Substitutions in a minibinder against a DUF192 protein

The target is a DUF192 domain-containing protein from Chamaesiphon. Its site spans strands and loops, and mixes nonpolar surface with charged side chains.

Target sequence: MLNFNNKRVFLTKAQLPYLVMLLAPIYLHGVDVSSLFKVTNNKPIILPIAAQAMIGNKAIKLEVAKTAITQQTGLTHRPDIPSDRGMLYQTTTQQPLTFSGKGMEFATDLIFINKNRVVGLYANVTPCTDKCTNYSLPQKYDAVMEVKAGIVEKLGIKNDTEIELTYAGRN

Starting binder, 63 residues: MDEDFLRRLAGARGISDAERRARFREYLEENREDYADVVDSDAKVDFYYRYYFIYSPLAFDLQ

Folding the sequences together gives this model.
């Protein structure tokens, strides 16, 4: 029984076995269904550019992750990201976000932002496979910007730096 | 990256995809001080090419 409300659409690639697995233990014809989940979940998600950050006179154009699935995936399984691009994670409920290098193929800088000001950052979060360090911030923030490692240093970003966020298309 | 270059290359008519990719790699090489970690990896060059010219809009106008 599949519900196609837009929040749970894993199902376009023969995802019916996943729902059956939730209802019963599953080994379909000798296939380990948990392996199928891993293969399905190992693909990158590329989102449209929907925001821009201005730091001084430099611009970074941003993909915007608004949903649990896009935030969970982030930049994982990509070989790189250009220095003038990044991902912006919005928190609509102020629930804390925890980041790690798990599933990443390149290092990133994490920049925590509240009301267009930096309230925390972690430079050079490296990829990991086991025993990954978790990165979170206890202070209040409304967005996290994830960019290629080195951008914090190159642009001189530090706590209290002003980052002007502008969003596409919606007034 | 130079947005005018990206727009000109995206709009170039009469060139093959292979020619466009070659010009893109030439740009990265000409700017190696900024792109050394990319230009030496065929996988990264391919991803950057697809990212700028296939997946992501070349221009993002935030008027």
């Amino acid at each position: 029984m599949l519900n196609f409300n837009n929040k749970r659409v894993f199902l376009t690639k023969a995802q019916l076995p996943y729902l059956v697995m939730l209802l019963a233990p599953i080994y379909l014809h000798g296939v380990d269904v948990s392996s199928l989940f891993k293969v399905t979940n190992n693909k990158p998600i590329i989102l449209p550019i929907a925001a821009q950050a201005m730091i001084g006179n430099k611009a970074i154009k941003l993909e915007v992750a608004k949903t649990a699935i896009t935030q969970q995936t982030g930049l994982t399984h990509r070989p790189d990201i250009p220095s003038d691009r990044g991902m912006l994670y919005q928190t609509t409920t102020q629930q804390p976000l925890t980041f790690s290098g798990k599933g990443m193929e390149f290092a990133t800088d994490l920049i925590f932002i509240n009301k267009n000001r930096v309230v925390g950052l972690y430079a050079n979060v490296t990829p990991c496979t086991d025993k990954c360090t978790n990165y979170s911030l206890p202070q209040k923030y409304d967005a996290v910007m994830e960019v290629k490692a080195g951008i914090v240093e190159k642009l001189g970003i530090k706590n209290d730096t002003e980052i002007e966020l502008t969003y596409a298309g919606r007034n | 990256m130079d947005e005018d270059f990206l727009r000109r290359l995206a709009g170039a008519r009469g060139i093959s995809d292979a020619e466009r990719r070659a010009r893109f790699r030439e740009y990265l090489e000409e700017n190696r001080e900024d792109y050394a970690d990319v230009v030496d990896s065929d996988a990264k060059v391919d991803f950057y090419y697809r990212y700028y010219f296939i997946y992501s809009p070349l221009a993002f106008d935030l008027q």

Every structure and every binding outcome here is computed rather than measured.

At the start, the binder's third helix lays F47, Y48, Y51, Y52 and Y55 across target I46 and the stretch from R78 to R85. In the binder's tail, F60 and L62 cover a patch that includes target I49, Q52 and A168.

The first variant is F47->D + P57->N. Binder F47 rests against target I46, R78, P79 and D80, while P57 only grazes target I49. The model suggests that the pair leaves affinity lower than before. No reliable bound arrangement emerges. An aspartate beside target D80 may be repelled, though losing the proline could also matter.

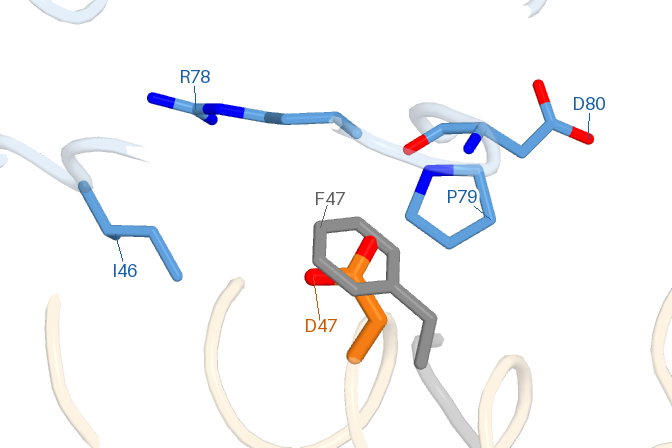
F47->D near target I46, R78, P79 and D80, with the old side chain gray, the new one orange and target residues blue. Each close-up shows one of several predicted models, with close polar atoms joined by dashes; the text follows the consensus of the predictions, so the two can differ.

Next comes A59->I, at a tail alanine that just brushes target K61. The substitution is predicted to leave affinity about unchanged. I59 leans on target I49, but this nonpolar contact apparently adds little, and the starting design is kept.

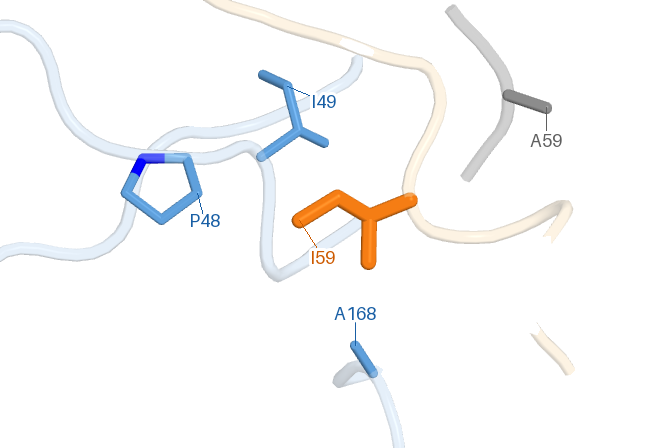
A59->I with target P48, I49 and A168, the old binder laid onto the new pose.

In S56->A + L62->F, the serine lightly touches target I49 and the leucine lies against target Q52, T166 and A168. If both are introduced, the predicted verdict is improvement, and this becomes the best design so far. A56 now sits against I49, plausibly a better partner for a methyl group than for a hydroxyl. F62 finds no steady contact, and binder E3 loses its salt bridge to target R85 along with its proximity to the like-charged D84. Neither substitution can be credited alone.

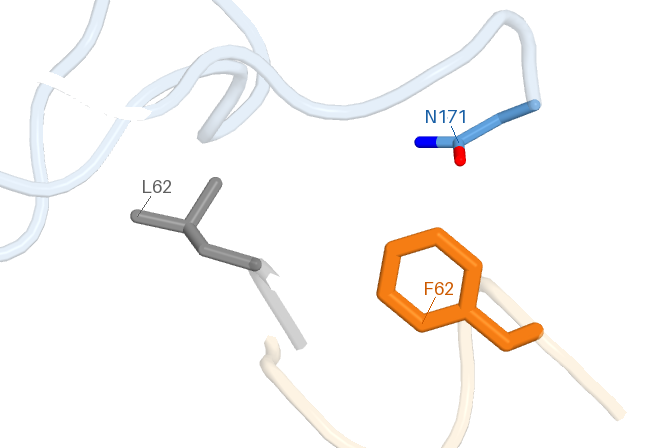
L62->F with target N171, the old binder laid onto the new pose.

E3->K + D37->S changes two acids that form salt bridges, E3 with target K61 and D37 with target K148. The variant is predicted to bind far less strongly than the best design so far, and cannot be placed with confidence. Both target lysines lose an acidic partner, which is a likely cause.

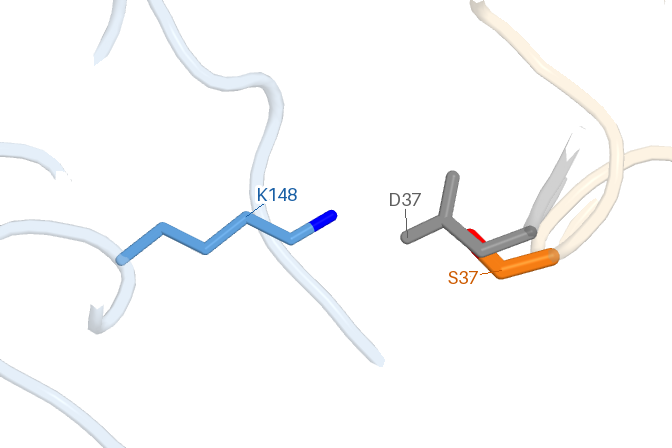
D37->S beside target K148.

Y52->Q replaces a third-helix tyrosine that lies on target P82 and R85 and hydrogen bonds to D84. The prediction is a large impairment, with no dependable pose. Glutamine can hydrogen bond, but probably cannot replace the ring's broad contact.

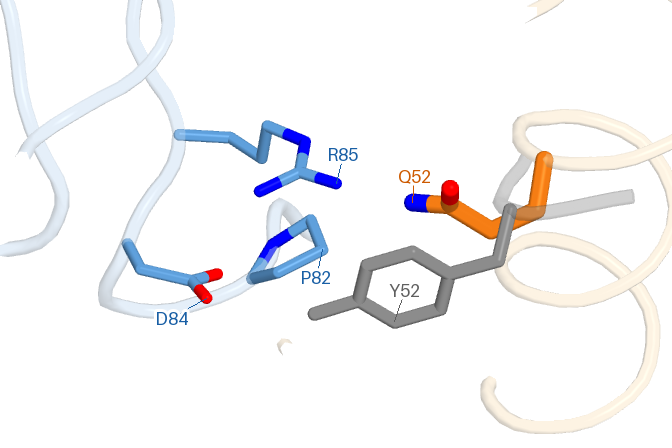
Y52->Q with target P82, D84 and R85.

Y52->W + F62->L alters the same tyrosine and restores leucine at position 62, where phenylalanine has no steady partner. The model suggests that affinity ends up far lower, and the binder's placement is uncertain. Tryptophan may be too bulky for the tyrosine's spot and lacks its hydroxyl, but the tail substitution may share the blame.

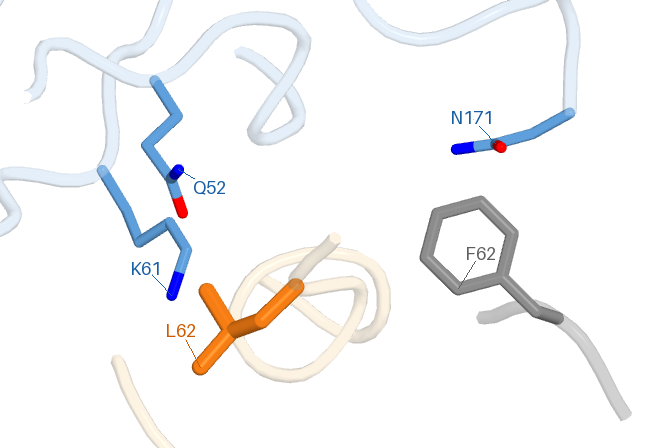
F62->L with target Q52, K61 and N171, the variant laid onto the earlier pose.

In E3->K + D61->Q, the glutamate pairs with target K61, while the tail aspartate has no lasting contact. The combination is predicted to compromise affinity severely. Q61 reaches target A168, but K3 sets a positive charge near target K61, and binder Y52 and A56 lose contact with target R85 and I49, respectively. Repulsion at position 3 would fit both variants that put lysine there, though neither isolates it.

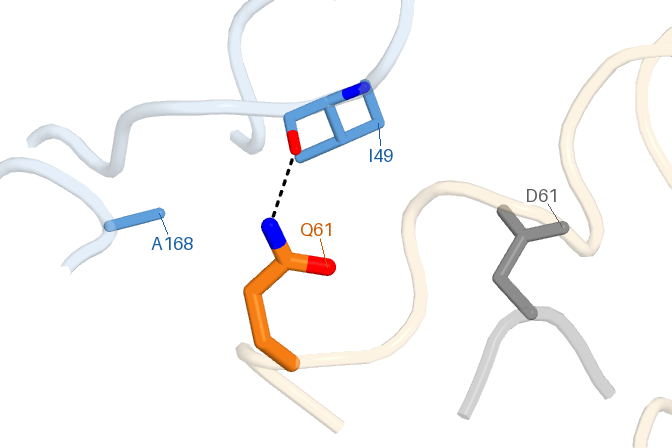
D61->Q with target I49 and A168, the old binder laid onto the new pose.

F62->R exchanges the unengaged tail phenylalanine for a charged residue. The computed verdict for binding is impairment. Arginine finds no steady partner either, so the contacts do not explain the loss.

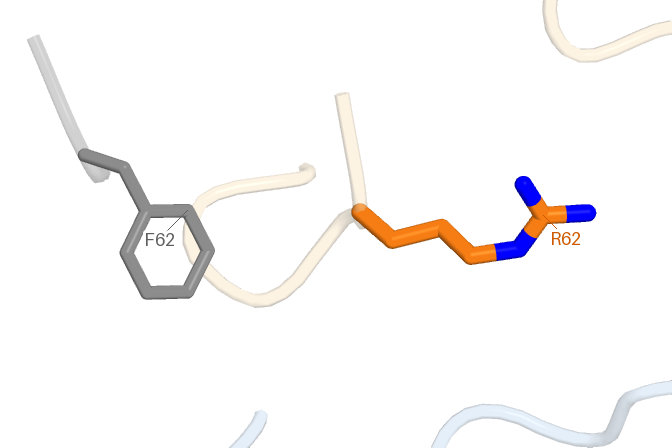
F62->R, the old binder laid onto the new pose, with no target residue close enough to draw.

L6->Q + L58->N makes two leucines polar. Both skim target R85, and L58 also skims target K61. The variant is expected to bind about as strongly as the best design so far, and is not kept. Q6 still grazes R85 and N58 holds no contact, suggesting that neither leucine contributes much at this stage.

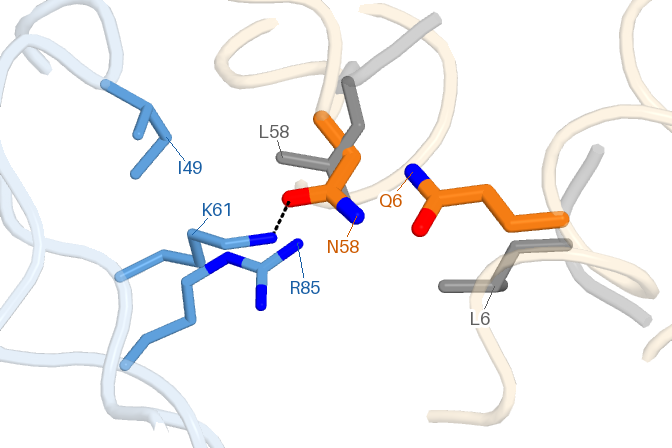
L6->Q + L58->N with target I49, K61 and R85.

M1->V changes the binder's first residue, whose backbone hydrogen bonds to target D84. The prediction is an improvement, and V1 is carried forward. The backbone bond persists, so the local contacts do not explain the gain. In this design's model, however, binder F62 lies against target I49, A50, A51, Q52, K61, T166 and A168.

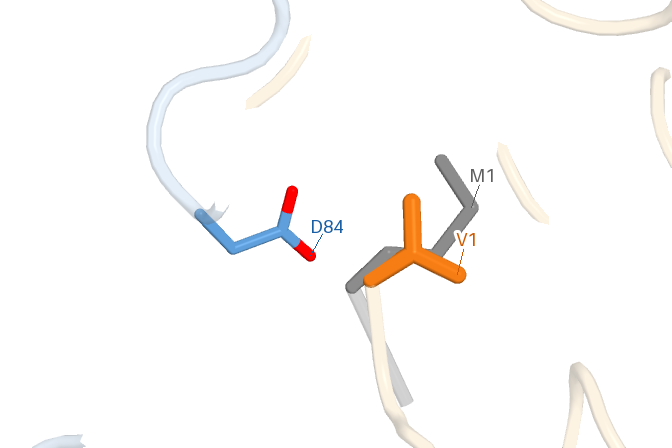
M1->V beside target D84.

F62->Y adds a hydroxyl to the ring occupying that patch. The model suggests that this leaves affinity far lower than before. Y62 keeps no steady contact, although binder F47 gains one with target D80. The patch may have no room for the hydroxyl, or no partner to repay the cost of stripping its water.

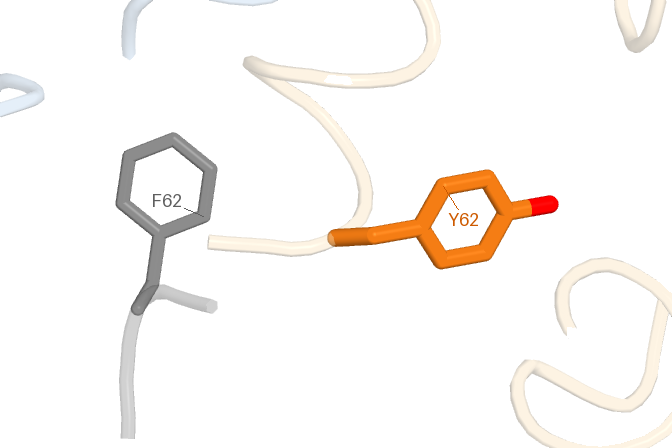
F62->Y, the old binder laid onto the new pose, with no target residue close enough to draw.

E3->D shortens the acid paired with target K61. The substitution is predicted to spare affinity without raising it, and is not adopted. D3 keeps the salt bridge, and binder F62 also reaches target Y167. Charge seems to matter more than length at position 3.

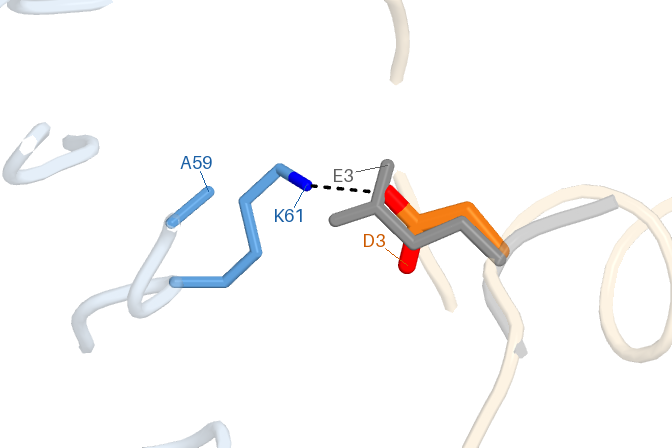
E3->D with target A59 and K61.

In V1->E + Y48->V, the valine's backbone bonds to target D84, while the tyrosine hydrogen bonds to target D80 and K148 and rests on D80 and P82. With both introduced, the predicted verdict is severe impairment, and no trustworthy pose remains. Valine cannot make the tyrosine's side-chain hydrogen bonds, and E1 may be repelled by D84; either could be responsible.

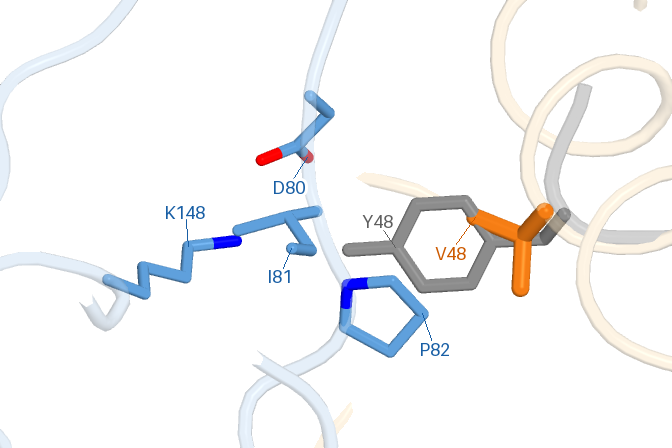
Y48->V with target D80, I81, P82 and K148, the variant laid onto the earlier pose.

F47->W + Y48->R changes that tyrosine and its neighbor, which touches target I46, R78 and P79. The variant is modelled as binding far less strongly than the best design so far, and its position is unresolved. Arginine near target K148 may be unfavorable, and tryptophan may crowd the target loop.

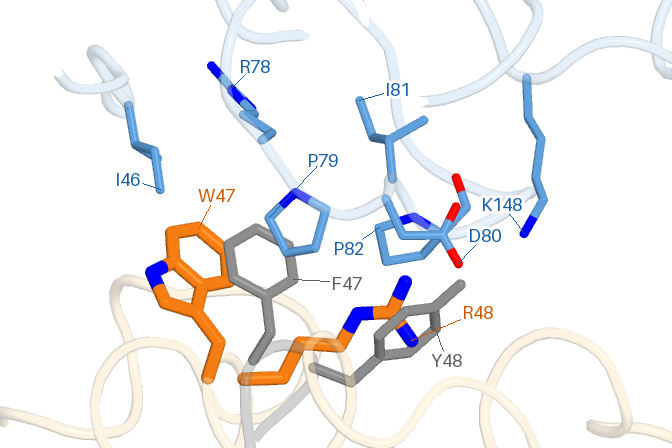
F47->W + Y48->R with target I46, R78 to P82 and K148, the variant laid onto the earlier pose.

K44->E + F62->M involves a lysine that forms a salt bridge with target D80, and the ring lying by target I49 to Q52. The prediction is a large impairment, with no well-defined complex. E44 would face a like charge, and flexible methionine may fill the patch less well than a flat ring. Their effects cannot be separated.

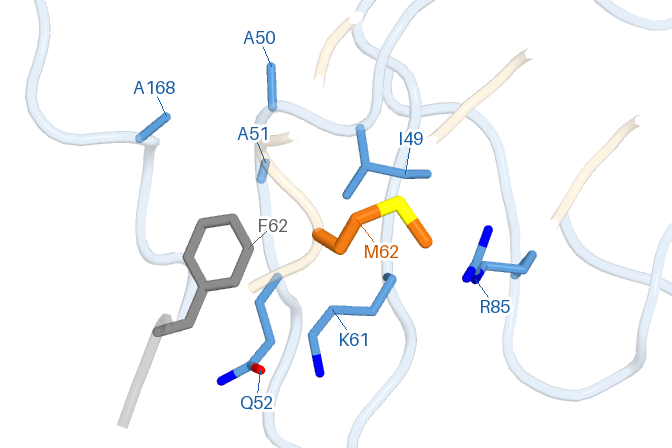
F62->M with target I49 to Q52, K61, R85 and A168, the variant laid onto the earlier pose.

E3->D + F47->Y revisits the acid paired with target K61 and the ring against target I46, R78 and P79. The model suggests higher affinity, and both substitutions enter the best design so far. D3 keeps the bridge, while Y47 contacts only P79. Binder L58 settles onto target I49, and binder D37 no longer sits close to the like-charged target D80. Since E3->D alone changes little, the tyrosine probably drives the gain, alone or together with D3, perhaps by shifting how the binder sits.

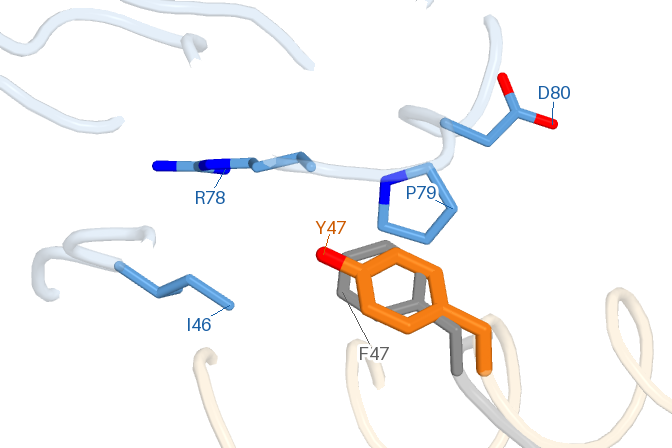
F47->Y with target I46, R78, P79 and D80.

V1->A + Y52->F alters two residues that hydrogen bond to target D84, the first through its backbone. The pair is predicted to compromise affinity. A1 keeps the backbone bond, and F52 stays on target P82 and R85 but loses D84. The missing hydroxyl is the likely cause, although position 1 can matter without any change in its contacts.

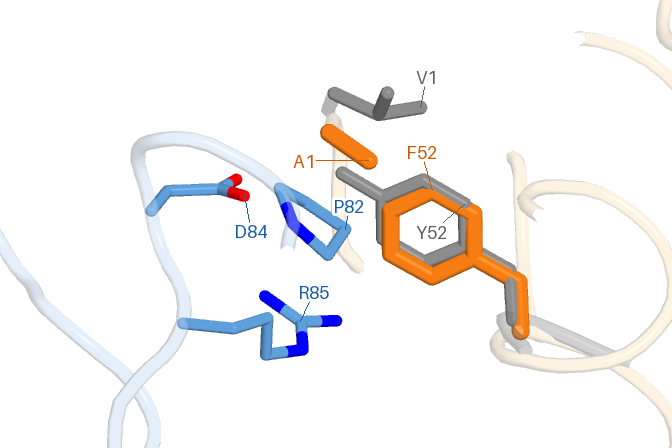
V1->A + Y52->F with target P82, D84 and R85.

R13->D + R23->L replaces arginines in a binder loop and the second helix, neither in steady contact with the target. The computed verdict is essentially no change, and the pair is not kept. Binder Y48 gains a contact with target I81, but the new residues make none, which probably explains the tolerance.

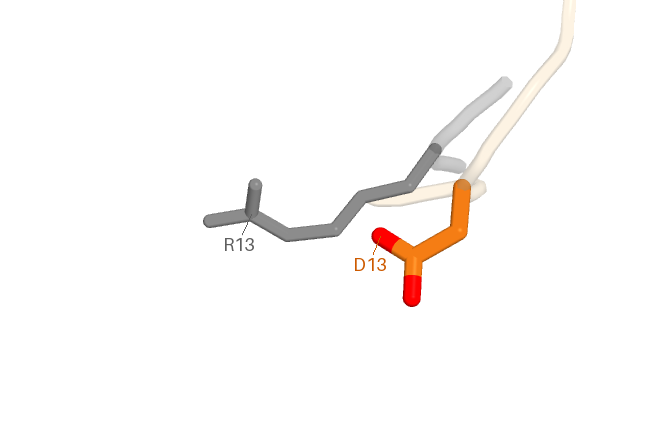
R13->D, with no target residue close enough to draw.

L58->W enlarges a tail leucine that now lies against target I49 and K61. The variant is predicted to bind far less strongly than the best design so far. W58 has no stable contact, and binder F62 loses its hold on I49. The large ring probably does not fit and disturbs the tail.

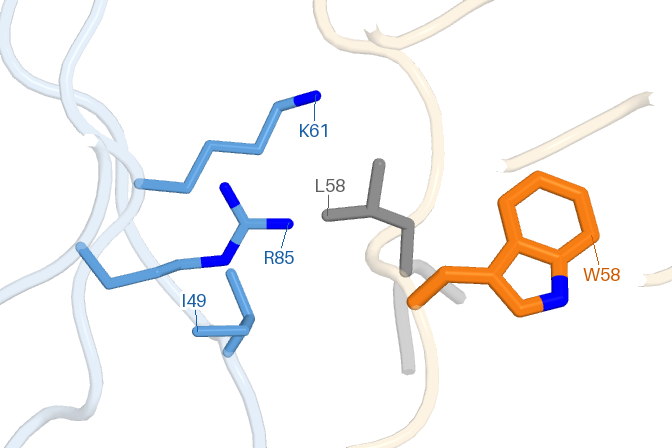
L58->W with target I49, K61 and R85.

The best design overall carries M1->V + E3->D + F47->Y + S56->A + L62->F. It is predicted to bind far better than the start, with a confidently modelled interface.

Final sequence: VDDDFLRRLAGARGISDAERRARFREYLEENREDYADVVDSDAKVDYYYRYYFIYAPLAFDFQ

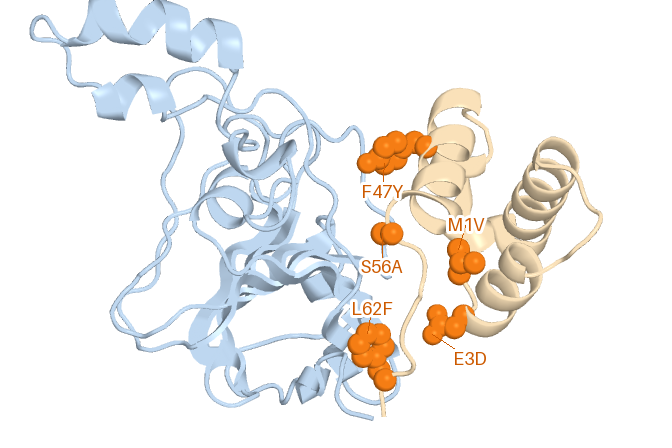
The final complex, with the target pale blue, the binder pale orange and side chains that differ from the start as orange spheres.

For this target, the predictions favor a tyrosine-rich helix that combines ring contact with hydrogen bonding. Binder Y48 bonds to target D80 and K148, Y52 to target D84, and Y47 rests on target P79. Binder Y51 and Y55 cover target I46, with Y51 also bonding to target E63, though neither is varied. The predictions also favor complementary charges: acids at binder positions 3 and 37 for target K61 and K148, and probably lysine at 44 near target D80. Valine is preferred to methionine at binder position 1, for unclear reasons.

In the tail, they favor nonpolar side chains of fitting size around target I49, namely binder A56, L58 and F62. The changes to avoid are tyrosine or arginine at 62, tryptophan at 58 and replacement of Y52. On the evidence of paired substitutions, the predictions also disfavor losing Y48, placing an acid at 47, and reversing the charge at 3 or 44.